Mutating an antibody Fv against an Intrasporangium thioesterase

The target was a thioesterase from Intrasporangium, with this sequence: MTTTTPTFDEVRALPCAHEQAVPAHFADANGHMNIVRYMELHNEAAWKHMSHFGLGEEHALEGTAGSFEVEHHLRYLREIHVGDVVAVHFRMLGRSDKALHLMQFLANVTRHELSNTLESMSLSVDMATRRTAPFPDDVAALLDDQLRADRALRWPVPLATGMRPR

The starting antibody, numbered sequentially along each of its heavy and light chains, was: VH: QVQLQESGGGLVNLGGSMTLSCVASGFTFNLYAMSWVRQTPEKTLELVAAIGARGKTKYYPDTLKGRVTISRDNAKKTLYLQMSSLNFEDTALYYCARDGAIHEGIAYWGQGTTVTVSS VL: DIELTQSPPSLPVSLGDQVSISCRSSQSLLDYYDENILHWYLQKPGQSPKLVIYKASKRASGVPDRFSGSGSGTDFTLKISRVAAEDLGLYFCSQDLEALPTFGSGTKLEIK

Folding the sequences together gives this model.
């Protein structure tokens, strides 16, 4: 697969789930955003984004659908500083009956650049049994609608791993 | 068994409008993406439109955008195709299709309904 | 658009023959999982198309093992090892790598 990084504009056209200014407590003494905060931003955005498919935090708390993160691959491309406005955008890559392959892009809106990517693999969990299980049918249908749109994009995905949903 | 029954074809005048319907049975309709594929008199197959399971996402070839609309009524288990500004190139057999898993082609096709554009 | 070129357009055969049908794509049909997103359909006279092979080489349900698919990237082949009467008709290759599938022009398999 190509490793070509998408443009800022290509990323900004993707669904966005979270945007904020970087607060002072996200950064170290040098003003650079702490690496733990990249995951915090991705995680908050993921809960919001996945809510559209019935896989949000409220759905896990209700017991209607849940997920478990299996593998993450982060790439740090550009530093982020206090006061920068950042946004998290999503491209769905593929799924199986119980696994979801997803890419999240952390865009620096202030500087017009892509700052971080998160490639992830997650598994569907039956909240009653707490075991992996196929996605509920209505969740799967919603994921497939988004996946069809995202796989129609012509720019290459900057894959860094051999992850694939099984 | 999966059944797809098209209707609404027939003769239509050049520049006219027409709506095709496809009634589905034998599966949970609202869980599947659907499409319209047409076969010309020369036997060429062309995608006309596709629609996601929930009816939110719709896809059209650039050559048909603006004069073709796909829609679905999940309560009636019915797929629709509205065509306007019909020209002679729209003469074809129109198939309703249930899309398979993404990137696995189309396993279920209806019988087709014929549209003939005349002057 | 991804264009698919089939050859030959017509293929006269005797029953029992081994035949091959070619499909060439204007662009690579490999997805980012290294799968070839190319499918084959058979349309028997008076019938709608039926899926025979998907993802270049996988047989659809109920398709006999005399059908095989091969190829990668831009060049694909459907092979029938012993043509039966029920195999006669119009064959199409198709891709759905992108949101809008496209189809080849067809190959008619008919008796000499």
């Amino acid at each position: 697969m190509t490793t070509t990084t998408p443009t800022f504009d290509e990323v900004r056209a993707l669904p966005c789930a979270h945007e904020q200014a970087v607060p002072a407590h996200f950064a170290d003494a040098n003003g650079h955003m702490n690496i733990v905060r990249y995951m915090e931003l991705h995680n908050e955005a993921a809960w919001k984004h996945m809510s559209h498919f019935g896989l949000g935090e409220e759905h896990a708390l209700e017991g209607t659908a849940g997920s478990f993160e299996v593998e993450h691959h982060l790439r740090y491309l550009r530093e982020i500083h206090v006061g920068d406005v950042v946004a998290v955008h999503f491209r769905m890559l593929g799924r199986s009956d119980k696994a979801l392959h997803l890419m999240q892009f952390l865009a620096n809106v202030t500087r017009h650049e892509l700052s971080n990517t998160l490639e992830s693999m997650s598994l569907s969990v039956d909240m009653a049994t707490r075991r992996t299980a196929p996605f509920p049918d209505d969740v799967a249908a919603l994921l497939d609608d988004q996946l069809r749109a995202d796989r129609a994009l012509r720019w290459p995905v900057p894959l860094a791993t051999g992850m694939r949903p099984r | 068994q999966v059944q797809l029954q098209e209707s609404g074809g027939g003769l239509v005048n050049l520049g006219g409008s027409m709506t095709l319907s496809c009634v589905a049975s034998g599966f949970t309709f609202n869980l599947y993406a659907m499409s319209w594929v047409r076969q010309t008199p020369e036997k060429t197959l062309e995608l006309v439109a596709a629609i996601g399971a929930r009816g939110k996402t719709k896809y059209y070839p650039d050559t048909l955008k603006g004069r073709v609309t796909i829609s679905r009524d999940n309560a009636k288990k019915t797929l629709y195709l509205q065509m306007s500004s019909l020209n002679f190139e729209d003469t074809a057999l129109y198939y309703c299709a249930r899309d398979g898993a993404i990137h696995e082609g189309i396993a279920y096709w209806g019988q087709g309904t014929t549209v003939t554009v005349s002057s | 658009d991804i264009e698919l070129t089939q050859s030959p357009p017509s293929l006269p055969v005797s029953l029992g023959d081994q035949v091959s049908i070619s499909c060439r794509s204007s662009q690579s049909l490999l997805d980012y999982y290294d799968e070839n997103i190319l499918h084959w359909y058979l349309q028997k006279p008076g019938q709608s198309p039926k899926l025979v092979i998907y993802k270049a080489s996988k047989r659809a349900s109920g398709v006999p093992d005399r059908f095989s698919g091969s190829g990668s990237g831009t060049d694909f082949t459907l092979k029938i090892s012993r043509v039966a009467a029920e195999d006669l008709g119009l064959y199409f290759c198709s891709q759905d790598l992108e949101a809008l599938p496209t189809f080849g022009s067809g190959t008619k398999l008919e008796i000499k």

All structures and effects on binding described here were computed, and none has been checked by experiment.

The first variant changed heavy arginine 54 to lysine, heavy tyrosine 59 to valine and light aspartate 31 to leucine. Predicted binding was greatly reduced. In the starting design, heavy Arg54 lay against target Leu142 and hydrogen-bonded through its backbone to Asp145, while heavy Tyr59 touched target Arg148 and bonded to the backbone of Ala149. Light Asp31 formed a salt bridge with target Arg151, which leucine cannot do. The variant could not be placed reliably on the target, so the cause was unclear, and the starting design remained the parent.

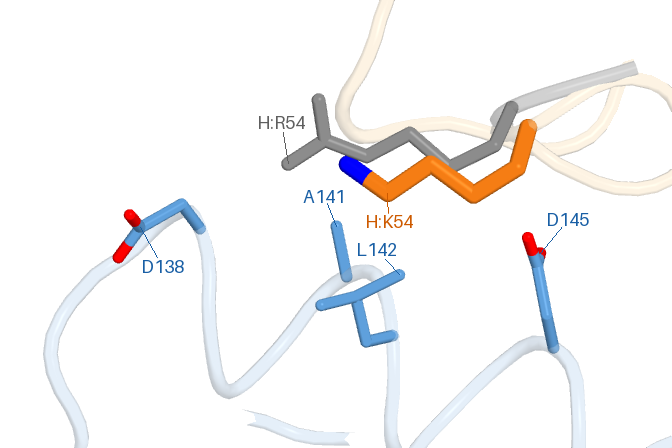
Heavy arginine 54 (old side chain, gray) to lysine (new, orange), overlaid on the parent's pose, with target Asp138, Ala141, Leu142 and Asp145 in blue. Only one of the repeated predictions is pictured each time, with dashes for its possible hydrogen bonds; the text counts only contacts that most of the models share.

Mutating heavy alanine 53 to valine, in CDR-H2, improved the modelled interface. Alanine had offered only a backbone hydrogen bond to target Asp145. Valine kept it and also packed against Ala141 and Asp145, suggesting that its two extra methyl groups filled spare room along this target helix. Nearby, heavy Leu31 gained contact with target Asp138 and Ala141, although heavy Arg54 lost its backbone bond to Asp145. This variant became the parent.

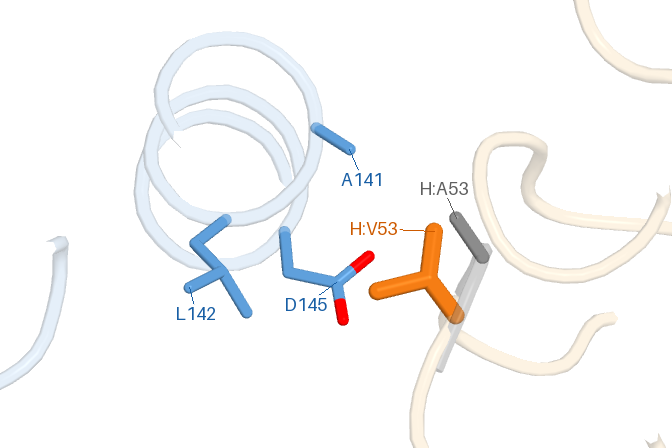
Heavy alanine 53 to valine, with target Ala141, Leu142 and Asp145.

Heavy leucine 31 to lysine, heavy histidine 103 to glycine and light tyrosine 33 to phenylalanine together gave a much poorer predicted binder. In the parent, heavy Leu31 rested on target Asp137, Asp138 and Ala141, heavy His103 packed against and hydrogen-bonded to target Arg151, and light Tyr33 bonded to target His101. Lysine might seem a good match for two aspartates, but the accompanying mutations removed hydrogen-bonding groups. With no dependable model of the complex, their effects could not be separated.

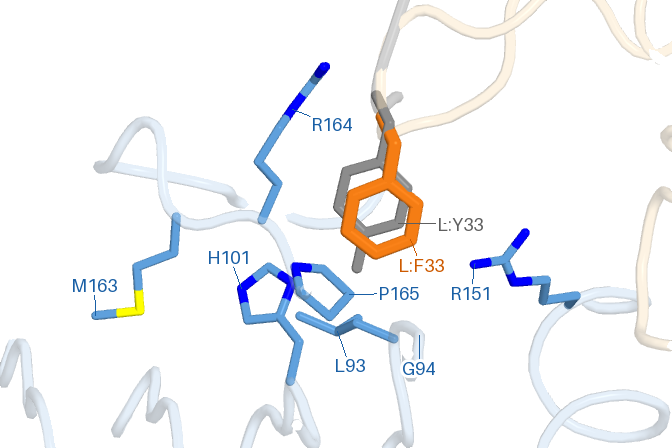
Light tyrosine 33 to phenylalanine, overlaid on the parent's pose, with target residues including Gly94, His101 and Arg164.

The next variant combined three heavy-chain mutations: alanine 33 to phenylalanine, aspartate 99 to histidine and isoleucine 102 to valine. Predicted binding improved. Heavy Phe33 lay against target Arg148, as alanine had, and heavy residue 99 only grazed that arginine before and after. Heavy Val102 kept isoleucine's contacts with target Leu147 and Arg148 while trading Arg151 for Asp144. An aromatic ring may give the arginine a broader surface to rest on, but the contacts changed too little to explain the gain or credit any one mutation. All three were carried forward in the new parent, alongside heavy Val53.

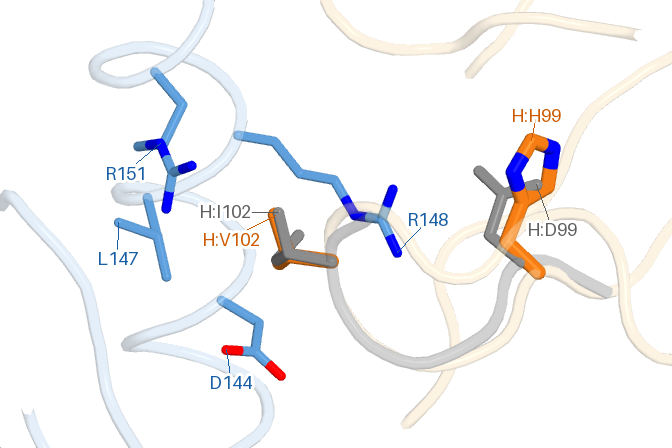
Heavy isoleucine 102 to valine and aspartate 99 to histidine, with target Asp144, Leu147, Arg148 and Arg151.

With heavy valine 53 to arginine, heavy valine 102 to serine and light tyrosine 33 to phenylalanine, the modelled interface deteriorated sharply. Both valines had supplied compact, nonpolar packing along the target helix between Ala141 and Arg148. Arginine may have been too long for that role and serine too small and polar, while the light chain also lost a hydrogen-bonding hydroxyl. No trustworthy pose emerged to test these ideas.

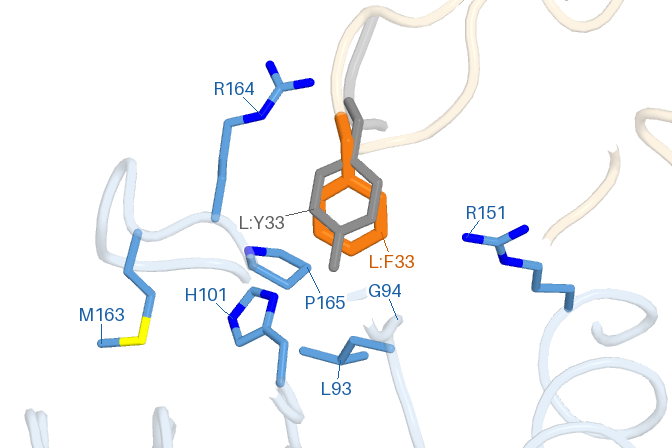
Light tyrosine 33 to phenylalanine, with target residues including Leu93, His101 and Pro165.

Changing heavy valine 102 to glycine, light tyrosine 32 to arginine and light tyrosine 33 to phenylalanine was predicted to impair binding severely. Glycine removed the side chain that had met target Asp144, Leu147 and Arg148. Light Tyr32 had sat among target Leu93, Val157, Leu159 and Arg151, a largely hydrophobic patch with a positive charge of its own, and probably an awkward home for arginine. The variant's position on the target was too uncertain to confirm this.

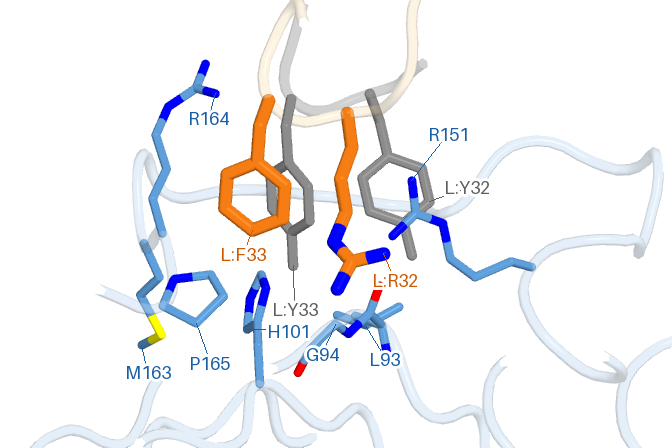
Light tyrosine 33 to phenylalanine and tyrosine 32 to arginine, overlaid on the parent's pose, with target residues including Leu93, His101 and Arg151.

On its own, light tyrosine 33 to phenylalanine greatly reduced predicted binding. The ring of this CDR-L1 residue still touched target Gly94, Arg151, Arg164 and Pro165. Gone, however, were the hydrogen bonds to target His101 and the Leu93 backbone, the packing against His101, and the bond from its own backbone to target Arg164. Tyrosine and phenylalanine differ only by a hydroxyl, so that group appeared to fasten the loop to the target's strands. Its loss could have been enough to account for the earlier variants with this mutation, which left their other mutations hard to judge.

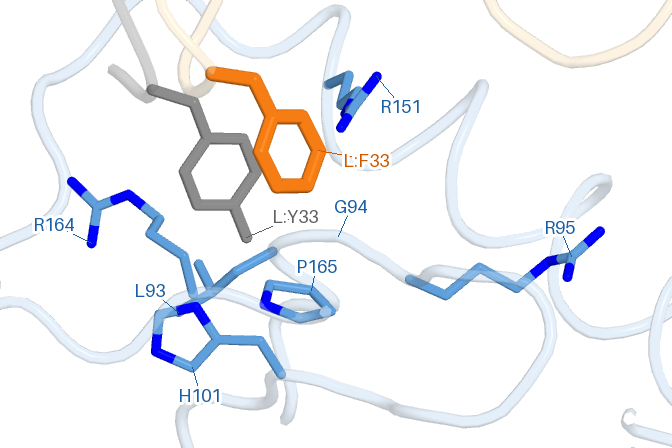
Light tyrosine 33 to phenylalanine, with target residues including Leu93, Gly94, His101 and Arg164.

A variant carrying heavy phenylalanine 33 to asparagine, light tyrosine 33 to phenylalanine and light aspartate 34 to tyrosine was a far poorer predicted binder. Besides the hydroxyl of light Tyr33, it gave up the heavy-chain ring next to target Arg148 and the negative charge with which light Asp34 had paired with target Arg164. Either loss may have added to the damage, but no reliable bound structure was available to show it.

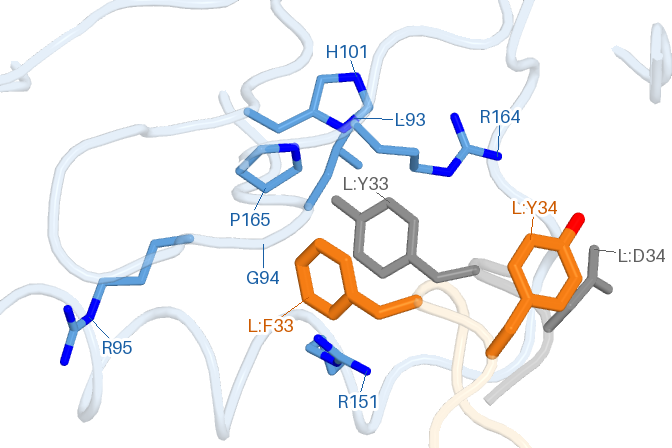
Light tyrosine 33 to phenylalanine and aspartate 34 to tyrosine, with target residues including Arg95, His101 and Arg164.

Light tyrosine 32 to phenylalanine left predicted binding essentially unchanged. The hydrogen bond to the backbone of target Leu93 disappeared, while the ring stayed against Leu93, Arg151, Val157 and Leu159. The same chemical change that had been so costly one residue along was tolerated here, suggesting that this position contributed mainly through packing. The parent kept its tyrosine.

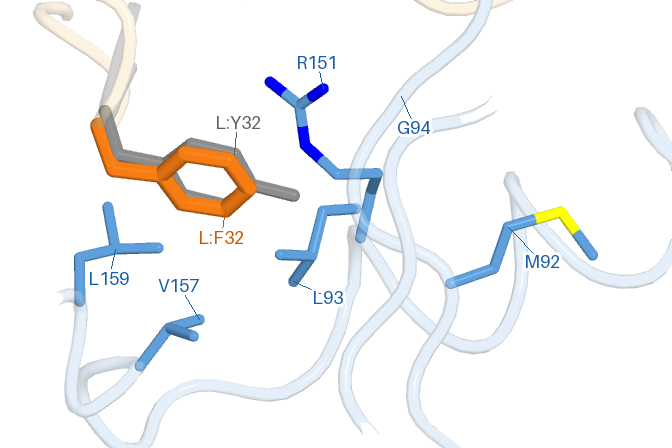
Light tyrosine 32 to phenylalanine, with target residues including Leu93, Arg151, Val157 and Leu159.

Next came heavy leucine 31 to methionine, heavy arginine 54 to tyrosine and light tyrosine 33 to phenylalanine, and the modelled interface deteriorated badly. The two heavy-chain residues had packed on the target between Asp137 and Leu142. Methionine and tyrosine could in principle do likewise, but their contacts could not be established with confidence. The missing hydroxyl at light position 33 was the simplest explanation.

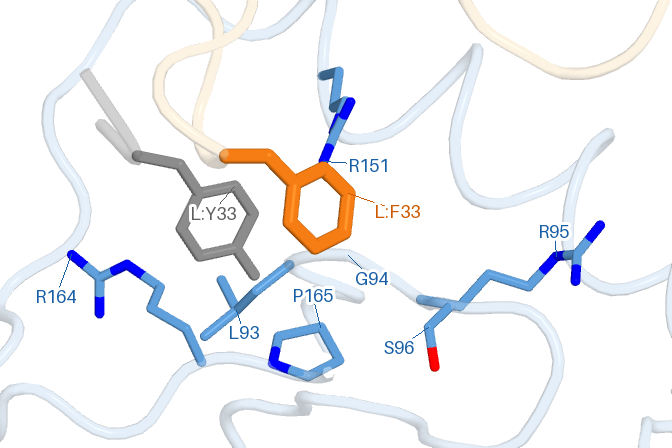
Light tyrosine 33 to phenylalanine, with target residues including Gly94, Arg95, Ser96 and Arg164.

After mutation of light tyrosine 32 to tryptophan, predicted binding was about the same. The larger ring preserved the packing against target Leu93, Arg151, Val157 and Leu159, hydrogen-bonded to the Leu93 backbone and reached target Arg91. Light Asp31 also gained packing against target Arg151. The site seemed to have room for a bigger aromatic residue, but the added contacts brought no clear benefit, and the mutation was not kept.

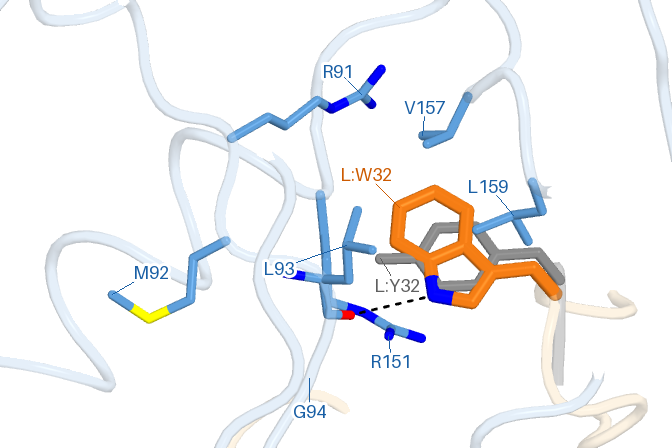
Light tyrosine 32 to tryptophan, with target residues including Arg91, Leu93, Val157 and Leu159.

Heavy glycine 100 to glutamine, in CDR-H3, made no appreciable difference to predicted binding. Both residues hydrogen-bonded to target Arg148 through the backbone, and the new side chain found no partner on the target. A main-chain contact can survive a change of side chain, which probably explained the tolerance. Glycine stayed in the parent.

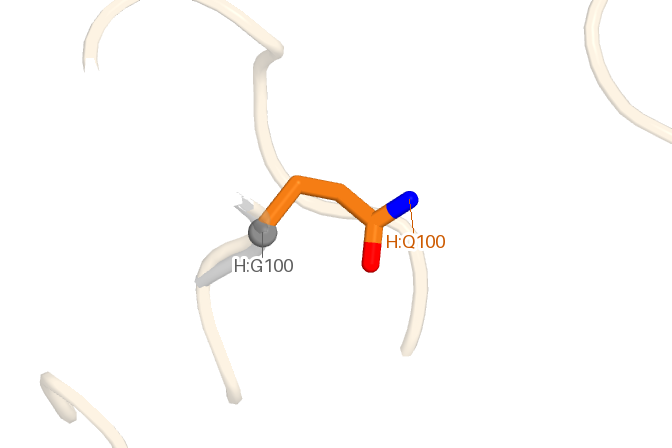
Heavy glycine 100 to glutamine, with no target residue near enough to be drawn.

Three adjacent light-chain mutations, aspartate 31 to glutamate, tyrosine 32 to glutamate and tyrosine 33 to leucine, produced a much poorer predicted binder. Light Glu31 had the same charge as aspartate, yet lost the salt bridge and only brushed target Arg151. Light Glu32 exchanged the ring's packing for a salt bridge to target Arg91, and light Leu33 retained only a contact with target Arg164. Elsewhere, heavy Arg54 gained a hydrogen bond to the backbone of target His52. The new polar contacts apparently fell well short of replacing what CDR-L1 had lost.

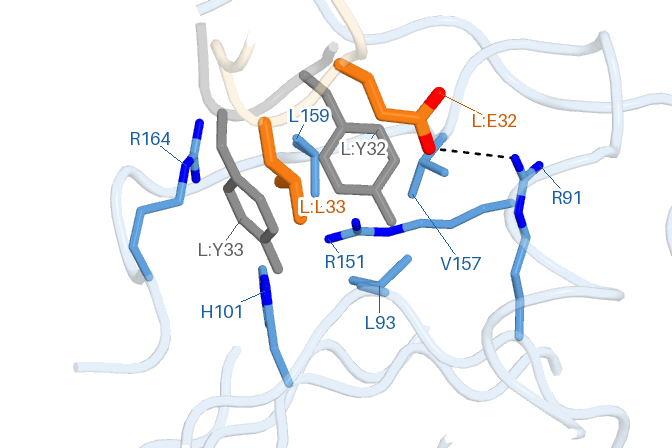
Light tyrosine 33 to leucine and tyrosine 32 to glutamate, with target residues including Arg91, His101, Arg151 and Arg164.

The single mutation of light tyrosine 32 to glutamine was predicted to impair binding. Glutamine maintained the hydrogen bond to the target's Leu93 backbone, but its packing shrank to Leu159 alone. This complemented the phenylalanine result: keeping the ring without the bond was tolerated, whereas keeping the bond without the ring was not. Together with tryptophan, these variants pointed to broad aromatic packing as this position's main contribution.

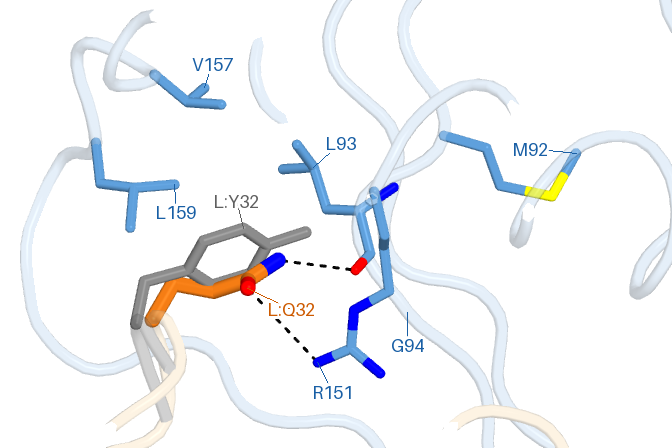
Light tyrosine 32 to glutamine, with target residues including Leu93, Arg151, Val157 and Leu159.

When heavy phenylalanine 33 to arginine and heavy valine 53 to arginine accompanied light tyrosine 32 to glutamine, predicted binding fell steeply. The glutamine had already been unfavorable alone. Arginine at heavy position 33 might have been repelled by target Arg148, and at heavy position 53 it might have crowded target Ala141 and Asp145. Both ideas remained conjecture, since the variant had no well-defined pose.

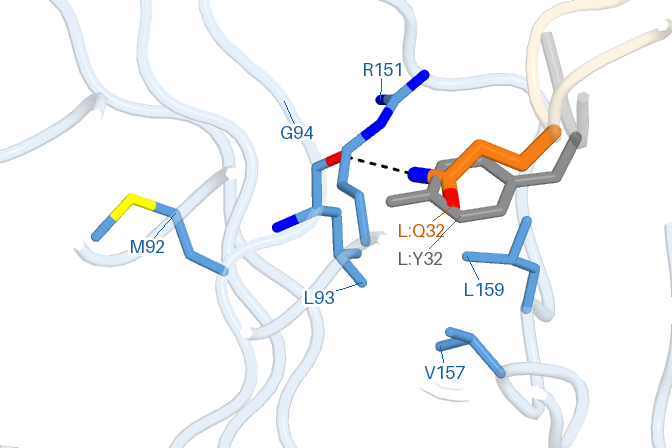
Light tyrosine 32 to glutamine, with target residues including Met92, Leu93, Gly94 and Leu159.

Changing heavy arginine 54 to leucine left predicted binding roughly level with the parent's. Each side chain rested against target Leu142, which suggested that arginine had been using its hydrocarbon stem and that its charge mattered little. The mutation was not adopted.

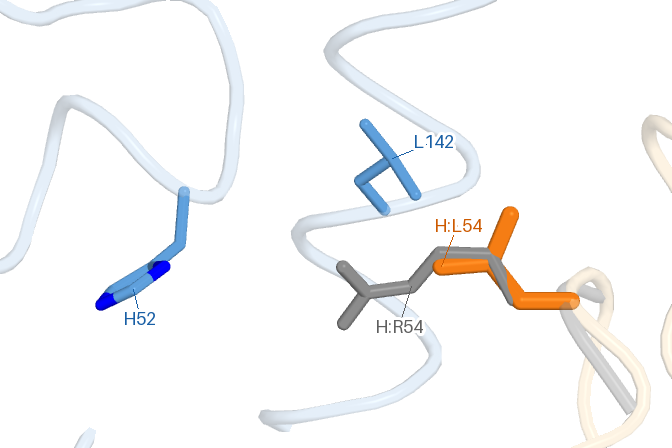
Heavy arginine 54 to leucine, with target His52 and Leu142.

The best design overall carried four heavy-chain mutations: alanine 33 to phenylalanine, alanine 53 to valine, aspartate 99 to histidine and isoleucine 102 to valine. It was a far better predicted binder than the starting antibody, and its interface was modelled with confidence.

Its sequence was: VH: QVQLQESGGGLVNLGGSMTLSCVASGFTFNLYFMSWVRQTPEKTLELVAAIGVRGKTKYYPDTLKGRVTISRDNAKKTLYLQMSSLNFEDTALYYCARHGAVHEGIAYWGQGTTVTVSS VL: DIELTQSPPSLPVSLGDQVSISCRSSQSLLDYYDENILHWYLQKPGQSPKLVIYKASKRASGVPDRFSGSGSGTDFTLKISRVAAEDLGLYFCSQDLEALPTFGSGTKLEIK

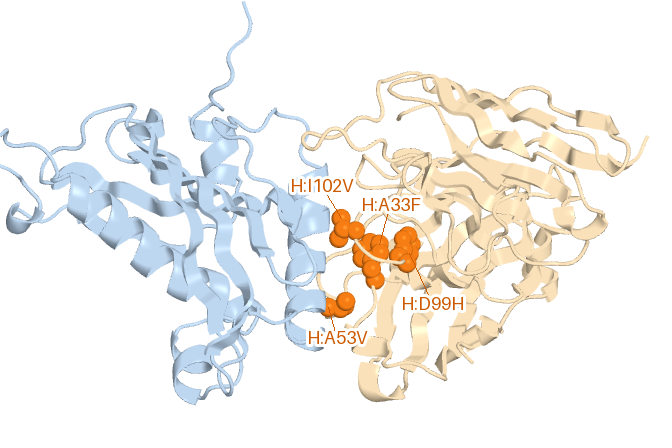
The whole final complex, with the target in pale blue, the antibody in pale orange and side chains that differ from the start as orange spheres.

Against this target, the predictions favored two neighboring aromatic residues in CDR-L1 with different jobs. Light position 33 called for tyrosine, able to hydrogen-bond to target His101 and the Leu93 backbone. Light position 32 accepted tyrosine, phenylalanine or tryptophan to cover target Leu93, Arg151, Val157 and Leu159. On either side, light Asp31 and Asp34 paired with target Arg151 and Arg164, and heavy His103 also engaged Arg151, though none of these was mutated alone.

Along the target's helix, the models favored nonpolar packing from the heavy chain. The evidence was clearest for valine at heavy position 53, while heavy Phe33, His99 and Val102 were supported only as a set. Heavy position 54 took arginine or leucine, and heavy position 100 glycine or glutamine. The predictions argued most directly against removing the hydroxyl of light Tyr33 or replacing the ring at light position 32 with a flexible polar side chain. More tentatively, they discouraged putting charged or very small residues where the heavy chain's valines and phenylalanine met the helix.